Designing a nanobody against a Streptomyces phosphotransferase domain

The target is an aminoglycoside phosphotransferase domain-containing protein from Streptomyces, and the sequence here may be just one domain of it. The site is a mostly helical surface, bordered by loops and a short strand.

Target sequence: MEAATRSDTDAPAAAIMATHGPLLAEEPRVLTHYDFWSGNVLWQDDQLTGIVDWSGASLAPRGFDVSWCRLDLVLLHGPFAAEAFLSAYEEASGMPVPSMALWDLFALTNSHRSVETWLPNYHDLGRTDLTTAELRRRHTAWTDDCLASYRERT

Starting nanobody: QVKLQESGGGLVQPGGSLRLSCASSVPVSSLNNAGWYRQAPGKQRELVAGIFSDGYTVYADSVKGRFTISRDDAKNTVFLQMNSLTTEDTAVYYCNALLIESGDLLSYWGQGTQVTVSS

The two are predicted to dock like this:
Amino acid sequence: MEAATRSDTDAPAAAIMATHGPLLAEEPRVLTHYDFWSGNVLWQDDQLTGIVDWSGASLAPRGFDVSWCRLDLVLLHGPFAAEAFLSAYEEASGMPVPSMALWDLFALTNSHRSVETWLPNYHDLGRTDLTTAELRRRHTAWTDDCLASYRERT
Amino acid sequence: QVKLQESGGGLVQPGGSLRLSCASSVPVSSLNNAGWYRQAPGKQRELVAGIFSDGYTVYADSVKGRFTISRDDAKNTVFLQMNSLTTEDTAVYYCNALLIESGDLLSYWGQGTQVTVSS
């Protein structure tokens, strides 16, 4: 087996996930989409008309979907969009998302090696200005932000 | 249901070596990550080493350079090679596997194997 490498930023996130990942698996289950991102949301005239591609739907902890959606928003629009999404989600659900900082690191560690491959999906959404280098830069920056947030809460 | 069975623990003198094995009932190549954790009496369980699906490995600072985690996909087994053991390594060692299955995050623990480092 060939050893993989990870960046100086991603390596601490992987260590945190190795340490605490089992605890995330113990959280209460809710219906999750599993692939909840901008490309699976349909709009007409600024009105939500559908959420599609439920083929991976399951019962899982809510942080699973929330962190995946936040990562997508960061890559597409920047961190402010991820913050706005979380605020709206928690207001609508009536409760904070448990372990949000850990879930964001989970999404980051599970996307680290693949994020460049998502570029065609973002080009299909009209973001033809994005490049693989910019996706990597945004992913790395979000990892730094999420590590800082995790460390402040611990 | 995934089953994990640890083996290879025992009594060893300081400076000695042991190799722990964690046999899995499912392909280890399908796991999101696997790891070895240890718990000494009166202490919290702590990470010793982890290995991710892409082969990336992580280690606790206390074991870096002395312990090596690896996996053998053909044997469906995760290993922990422990060298230069000290009495501070005495603990029950547990294997954990984390996988994403049918959209859910699932965690499985083995029963543990005792490692005792004593003169």
């Amino acid at each position: 087996m060939e050893a993989a490498t990870r960046s100086d930023t991603d390596a601490p996130a992987a260590a945190i996930m190795a340490t605490h990942g089992p605890l995330l698996a113990e959280e209460p289950r809710v219906l999750t989409h599993y692939d909840f991102w901008s490309g699976n949301v349909l709009w007409q005239d600024d009105q939500l008309t559908g959420i599609v591609d439920w083929s991976g739907a399951s019962l899982a902890p809510r942080g699973f979907d929330v962190s995946w959606c936040r990562l997508d928003l960061v890559l597409l629009h920047g961190p402010f969009a991820a913050e706005a999404f979380l605020s709206a989600y928690e207001e609508a659900s009536g409760m904070p998302v448990p372990s949000m900082a850990l879930w964001d690191l989970f999404a980051l560690t599970n996307s680290h090696r693949s994020v460049e491959t998502w570029l065609p999906n973002y080009h299909d959404l009209g973001r033809t200005d994005l490049t693989t280098a910019e996706l990597r830069r945004r992913h790395t920056a979000w990892t730094d932000d999420c590590l800082a947030s995790y460390r402040e809460r611990t | 249901q995934v089953k994990l069975q640890e083996s290879g623990g025992g009594l060893v003198q300081p400076g000695g070596s042991l190799r722990l094995s964690c046999a899995s009932s499912v392909p280890v190549s399908s796991l999101n990550n696997a790891g070895w954790y240890r718990q000494a009496p009166g202490k919290q369980r702590e990470l010793v080493a982890g290995i991710f699906s892409d082969g990336y490995t992580v280690y606790a600072d206390s074991v870096k350079g002395r312990f090596t985690i690896s996996r053998d996909d053909a044997k469906n087994t995760v290993f922990l090679q422990m060298n230069s053991l000290t009495t501070e390594d005495t603990a029950v060692y547990y294997c954990n596997a984390l996988l994403i299955e049918s959209g859910d995050l699932l965690s499985y623990w083995g029963q543990g194997t005792q490692v005792t480092v004593s003169s």

Residues are numbered sequentially along each chain, without an antibody numbering scheme. All structures and outcomes here are a model's predictions, plausible but untested by experiment.

At the start, the binder's CDR2 loop covers the target's Arg6 and an alanine-rich helix that includes Ala14 and Ala18. CDR3 reaches toward the target's Arg29 and a hydrophobic patch around Trp103 and Phe106. Each mutant is made from the best design so far and compared with it, and its swaps carry forward only if it scores higher.

The first mutant swaps the binder's Leu105 to Trp, in CDR3, and scores far below the starting design. Leucine lies against the target's Leu24, Ala25, Trp103 and Phe106, with a backbone hydrogen bond to Arg29. With tryptophan, the model cannot place the binder reliably. The double ring may be too bulky for this spot.

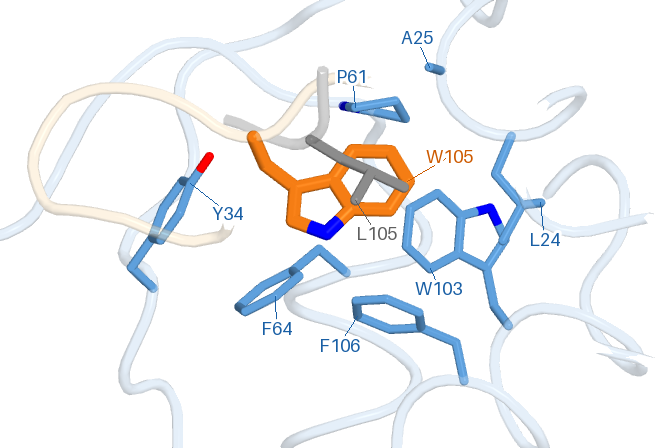
Leu105 to Trp near the target's Leu24, Trp103 and Phe106, with the old side chain gray, the new one orange and target residues blue. The close-ups each come from a single predicted structure, whose polar contacts are dashed; a bond that most other predictions lack is treated as absent in the text.

Ile51 to Val in CDR2, paired with Ser102 to Pro in CDR3, gives a predicted loss. Neither residue at 51 makes lasting contact. Ser102 has a backbone hydrogen bond to the target's Ser58, whereas proline only grazes Tyr34 and Gly56, and the binder's Asp104 leaves the target's Ala60. Proline restricts the backbone and has no amide hydrogen, so it may unsettle the loop, though the swaps are not tested separately.

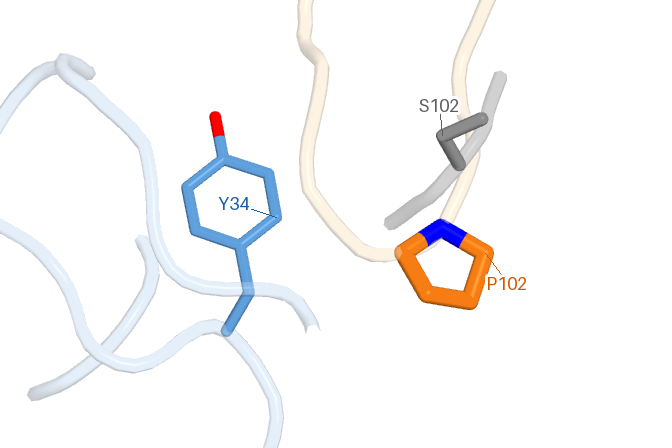
Ser102 to Pro beside the target's Tyr34, with the old binder overlaid on the new pose.

Changing CDR3's Ile100 to Phe also scores below the start. Isoleucine touches the target's Tyr34 and Phe106. The ring keeps those and adds Phe64, while the binder's Asn32 gains a hydrogen bond to the target's Asn110. The contacts don't explain the loss, a reminder that touching more of the target need not improve a design.

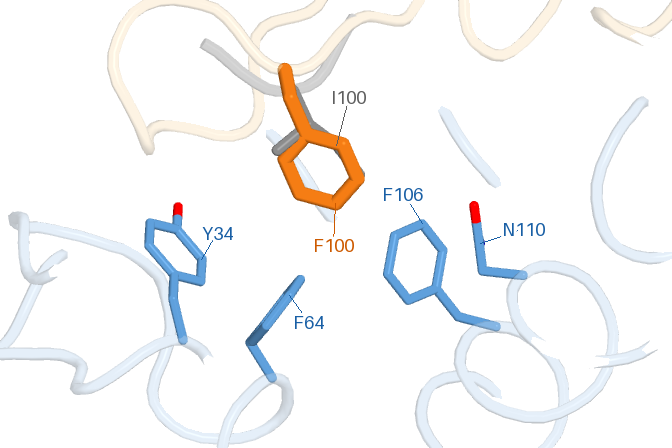
Ile100 to Phe among the target's Tyr34, Phe64, Phe106 and Asn110.

The next mutant combines Phe52 to Glu and Asp54 to Glu in CDR2 with Leu105 to Val, for a large predicted loss. No dependable pose emerges. In the starting design, Phe52 covers the target's Ala14 and Ala18, Asp54 forms a salt bridge with Arg6, and Leu105 sits in the hydrophobic patch. A charge facing the alanines could be costly, but any of the swaps might be responsible.

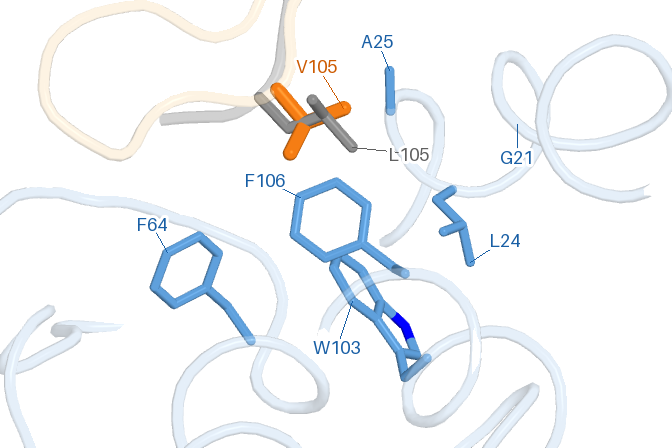
Leu105 to Val near the target's Leu24, Ala25, Trp103 and Phe106.

With Asp104 to Tyr and Ser107 to Asp, both in CDR3, the design falls far below the start. Asp104 pairs with the target's Arg29 and touches Ala60, while Ser107 just brushes Pro22 and Ala25. The mutant's placement is uncertain. It may suffer from losing the acid beside the arginine, from gaining one beside nonpolar residues, or both.

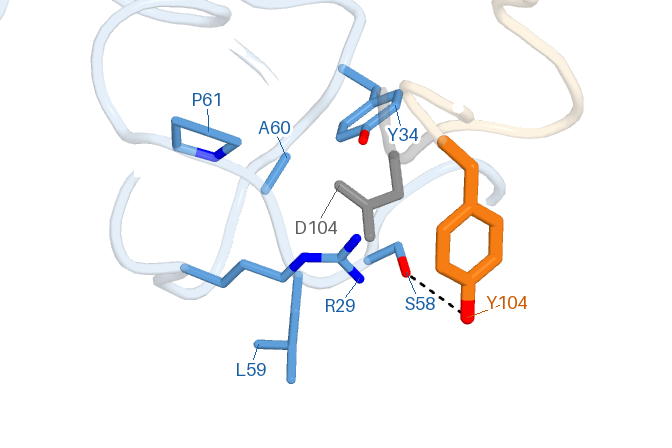
Asp104 to Tyr near the target's Arg29, Ser58 and Ala60.

A predicted loss follows from Leu98 to Ile and Ser102 to Glu in CDR3. Position 98 trades contact with the target's Gly21 for Pro22. Glutamate at 102 loses the backbone bond to Ser58 and hardly reaches Gly56, and the binder's Leu105 slips off the target's Leu24. Together, the swaps seem to shift how the loop sits.

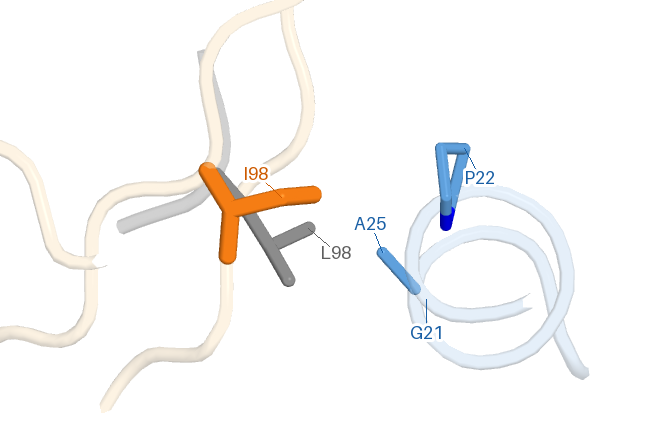
Leu98 to Ile beside the target's Gly21, Pro22 and Ala25.

Leu98 to Glu with Ile100 to Val scores far below the start. The original residues rest on the target's Gly21 and on Tyr34 and Phe106, respectively, and the mutant has no convincing docked position. Adding a charge while trimming a hydrophobic side chain plausibly suits this largely nonpolar surface poorly.

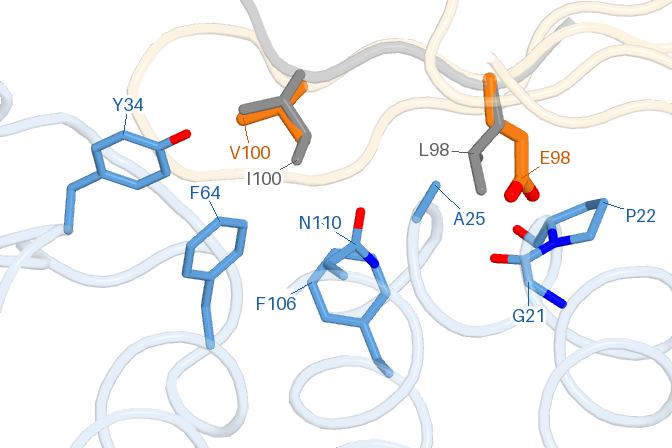
Leu98 to Glu and Ile100 to Val, overlaid on the earlier pose near the target's Gly21, Tyr34 and Phe106.

Asp54 to Ser, Tyr56 to Pro and Leu105 to Trp together bring a large predicted loss. The CDR2 swaps remove the acid that pairs with the target's Arg6 and the ring that covers Arg6, Ala11 and Ala14. The pose is again unreliable, but Trp105 does that on its own, so this says little about the other swaps.

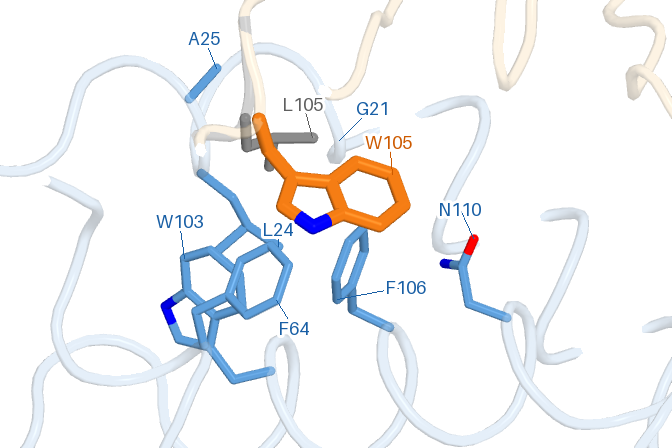
Leu105 to Trp, overlaid on the earlier pose near the target's Leu24, Trp103 and Phe106.

Asn33 to Leu in CDR1, together with Phe52 to Tyr, scores above the start and becomes the best design so far. Asparagine has no stable contact, whereas leucine rests on the target's Ala18. Phe52 simply covers Ala14 and Ala18, but tyrosine hydrogen-bonds to their backbone and lies against Arg6, Ala14 and Thr109. The binder's Leu105 also reaches the target's Phe64. Both swaps make chemical sense, since small alanines offer a nonpolar surface and leave the backbone accessible to a hydroxyl. Their separate shares are unknown.

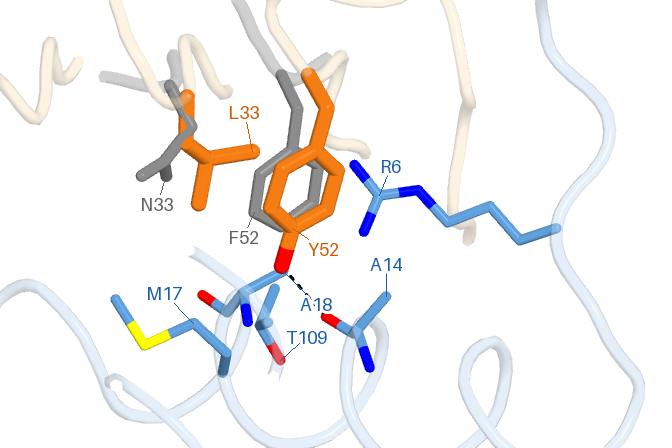
Phe52 to Tyr and Asn33 to Leu near the target's Arg6, Ala14, Ala18 and Thr109.

On that new background, Val58 to Gln in CDR2 and Ile100 to Ser give a large predicted loss. Glutamine keeps valine's contact with the target's Ala15 and adds Ala18. Serine, however, gives up the target's Phe106 and only skims Phe64. The binder's Asp104 and Leu105 also lose Ala60 and Phe64, respectively. A small polar residue at 100 probably leaves the aromatic patch poorly filled, though the glutamine may contribute.

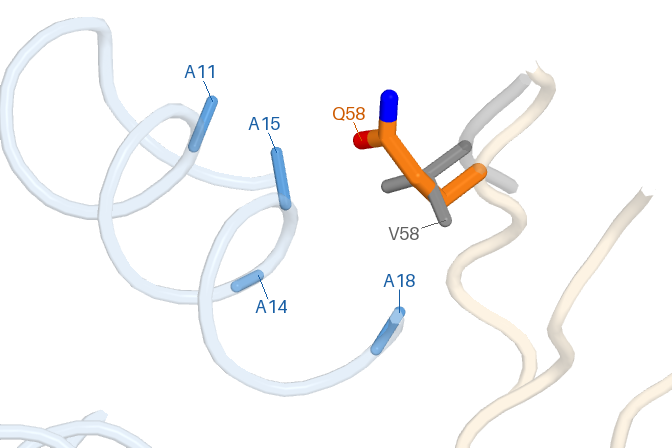
Val58 to Gln over the target's Ala11, Ala14, Ala15 and Ala18.

The mutant with Tyr56 to Asp and Ile100 to Phe lands far below the best design so far. Tyr56 spreads across the target's Ala4, Thr5, Arg6, Ala11 and Ala14. Aspartate keeps only Arg6 from that surface, forming salt bridges with it and Arg113. Meanwhile the binder's Asp54 and Tyr52 lose their contacts with Arg6, and Tyr52 its bond to Ala18. Phe100 keeps the target's Phe106 and adds Asn110. The new salt bridges seem a poor trade for the ring, although Phe100 has already lost on its own.

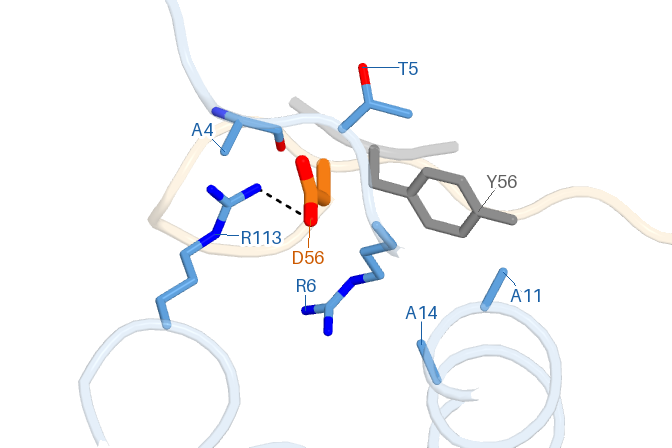
Tyr56 to Asp near the target's Arg6, Ala11, Ala14 and Arg113.

Tyr52 to Leu plus Gly103 to Leu in CDR3 is a predicted loss. Leu52 cannot make tyrosine's hydrogen bonds to the helix backbone and has only glancing contact with the target's Arg6, Ala14 and Thr109. Leu103 settles against Tyr34, which glycine scarcely touches, and the binder's Val58 and Leu98 pick up Ala18 and Pro22. The added packing apparently fails to make up for losing the tyrosine, the flexible glycine, or both.

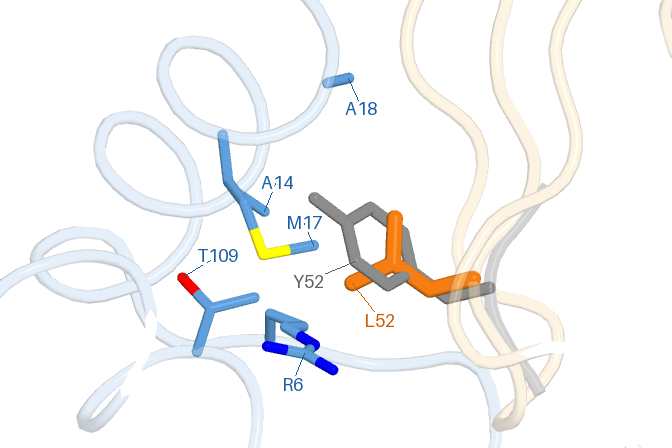
Tyr52 to Leu near the target's Arg6, Ala14, Ala18 and Thr109.

Leu105 to Asp, on its own, yields a predicted gain and is carried forward. Leucine's packing against the target's Ala25, Phe64, Trp103 and Phe106 disappears, and aspartate forms a salt bridge with Arg29 instead. The neighbors rearrange too. The binder's Asp104 releases Arg29 and Ala60, Ser102 meets Gly56, and Leu106 gains contact with the target's Tyr34 and Phe64. The loop seems to find a better arrangement, with 105 serving the arginine and 106 the hydrophobic patch. A residue that looks well packed can still be worth replacing.

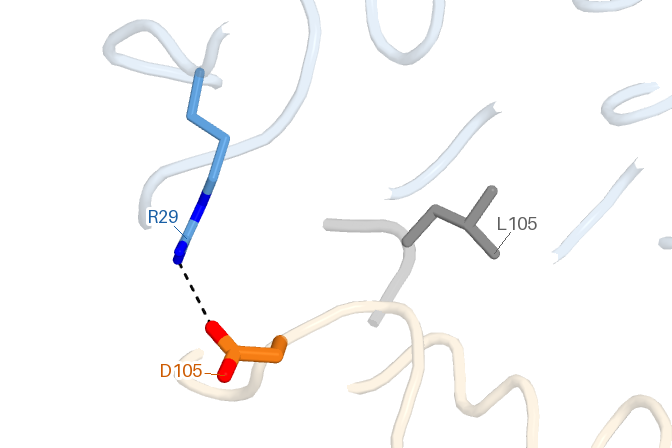
Leu105 to Asp beside the target's Arg29, with the old binder overlaid on the new pose.

Next come Tyr52 to Val, Gly55 to Asp and Ile100 to Val, which together score far below the Asp105 design. Val52 touches the target's Ala14 and Thr109 but loses Arg6 and the backbone bonds. Where glycine barely meets Ala4, Asp55 pairs with Arg6 and Arg113, while the binder's Asp54 loses its bridge and Tyr56 leaves Ala4 and Thr5. Val100 keeps Asn110 but loses the target's Phe64 and Phe106. Again, an extra CDR2 acid appears to displace an existing pairing, here alongside a loss of packing.

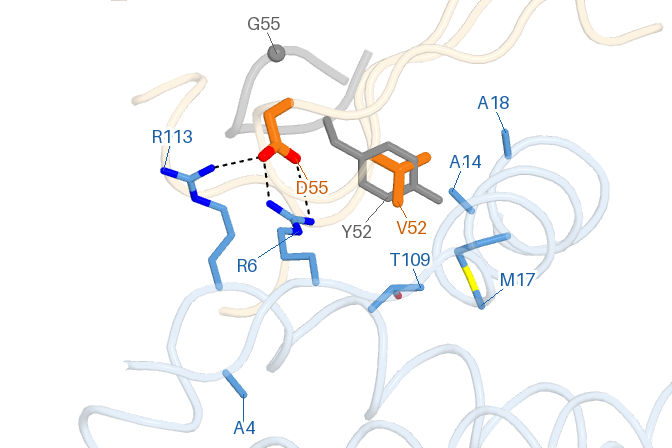
Tyr52 to Val and Gly55 to Asp near the target's Arg6, Ala14, Ala18 and Arg113.

Tyr52 to Gln alone produces a large predicted loss. Glutamine still touches the target's Ala14, but loses Arg6 and the backbone bonds to Ala14 and Ala18. Elsewhere, the binder's Asn32 gains a bond to the target's Asn110, while Asp54 loses a salt bridge with Arg113 and framework Tyr37 leaves Pro22. This single swap suggests that polarity is not enough at 52. A rigid ring probably both covers the helix and positions the hydroxyl.

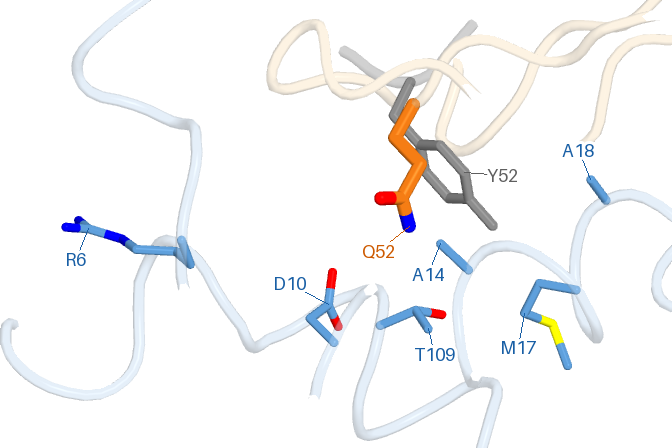
Tyr52 to Gln near the target's Arg6, Ala14, Met17 and Ala18.

Leu31 to Ile in CDR1, with Leu106 to Phe and Ser107 to Val in CDR3, scores above the best design so far and replaces it. Position 31 makes no consistent contact either way. At 106, leucine touches the target's Tyr34, Ala60, Phe64 and Trp103. Phenylalanine gives up Tyr34, keeps the rest, and extends to Leu24, Ala25, Pro61 and the target's own Phe106. Val107 rests on Pro22 and Ala25, which serine only brushes. The binder's Asn32 and Ser53 gain hydrogen bonds to Asn110 and Arg113, though Tyr52 loses its bond to Ala18 and Asp54 its bridge to Arg113. Fuller coverage of the hydrophobic patch is the likely benefit, but no single swap can be credited.

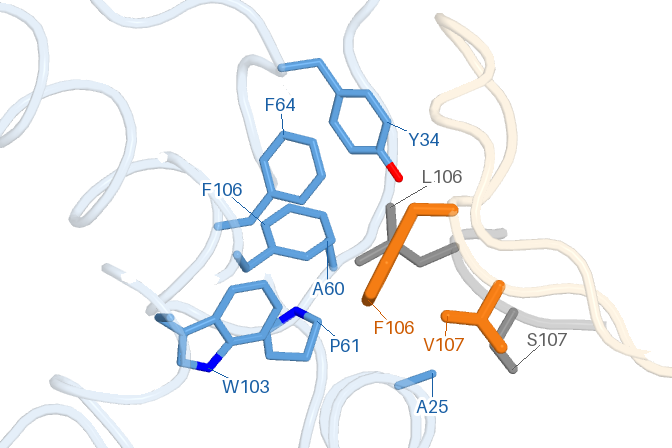
Leu106 to Phe and Ser107 to Val near the target's Ala25, Phe64, Trp103 and Phe106.

Combining Asp54 to Tyr, Leu98 to Asn and Ile100 to Tyr causes a large predicted loss. Before the swaps, Asp54 pairs with the target's Arg6, Leu98 touches Met17 and Phe106, and Ile100 sits among Tyr34, Phe64, Phe106 and Asn110. Afterward, the model finds no trustworthy pose. A charge pair and hydrophobic packing change at once, so the cause is unclear.

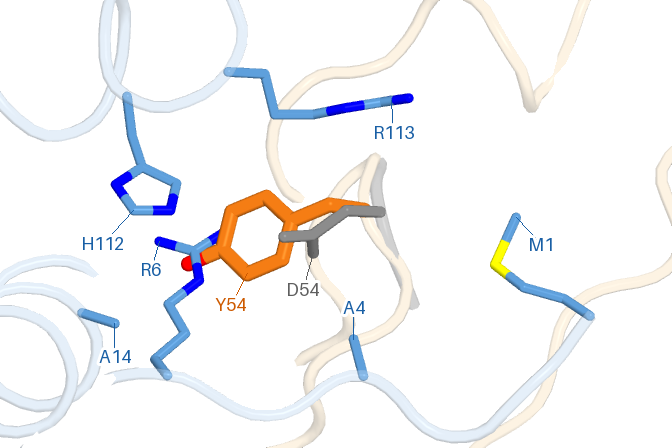
Asp54 to Tyr, overlaid on the earlier pose near the target's Arg6, His112 and Arg113.

Asp54 to Asn by itself scores far below the best design so far. Aspartate forms a salt bridge with the target's Arg6 and lies against Arg113, while the asparagine mutant cannot be placed with confidence. The side chains are nearly the same size, which points to the negative charge as what matters between these arginines.

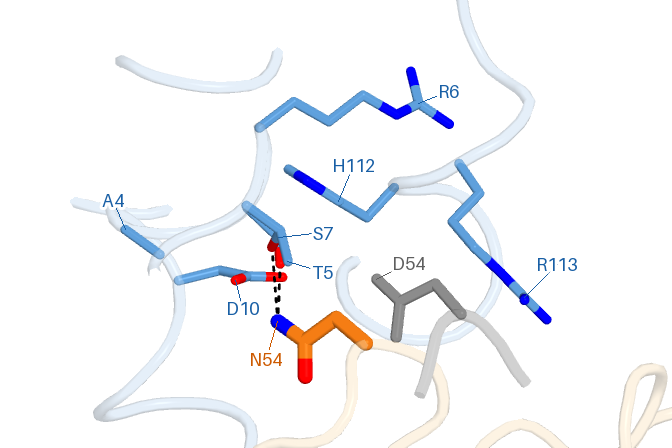
Asp54 to Asn near the target's Arg6, His112 and Arg113.

The overall best design therefore carries Leu31 to Ile, Asn33 to Leu, Phe52 to Tyr, Leu105 to Asp, Leu106 to Phe and Ser107 to Val. It scores far above the start, and its predicted interface is confident.

Final nanobody: QVKLQESGGGLVQPGGSLRLSCASSVPVSSINLAGWYRQAPGKQRELVAGIYSDGYTVYADSVKGRFTISRDDAKNTVFLQMNSLTTEDTAVYYCNALLIESGDDFVYWGQGTQVTVSS

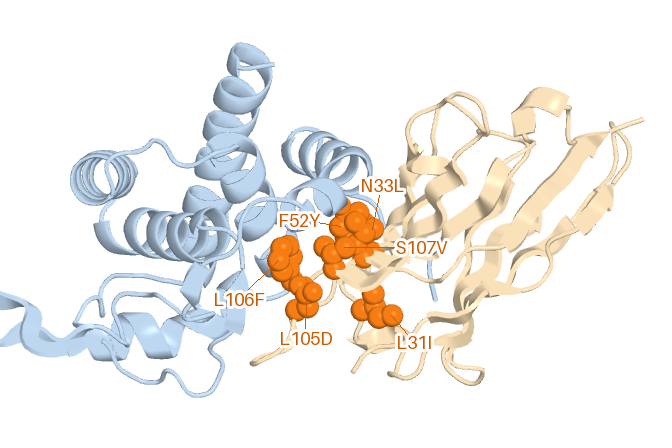
The final complex, with the target pale blue, the binder pale orange and side chains that differ from the start shown as orange spheres.

Against this target, the predictions favor nonpolar packing flanked by well-placed acids. Along the alanine-rich helix, they favor tyrosine at binder position 52, with Leu33 and Tyr56 covering the nearby surface. They favor aspartate at 54 for the target's Arg6 and at 105 for its Arg29. On the hydrophobic patch around the target's Phe64, Trp103 and Phe106, the preferred set is the binder's Leu98, Ile100 and Phe106, with Val107 over the target's Pro22 and Ala25. The evidence is clearest at 52, 54, 100 and 105, where single swaps were tested.

The predictions argue against removing the charge at 54, replacing the ring at 52, or putting phenylalanine at 100 or tryptophan at 105. Less directly, they discourage shrinking Ile100 or adding acids at 55 or 56, where new salt bridges come at the expense of existing contacts.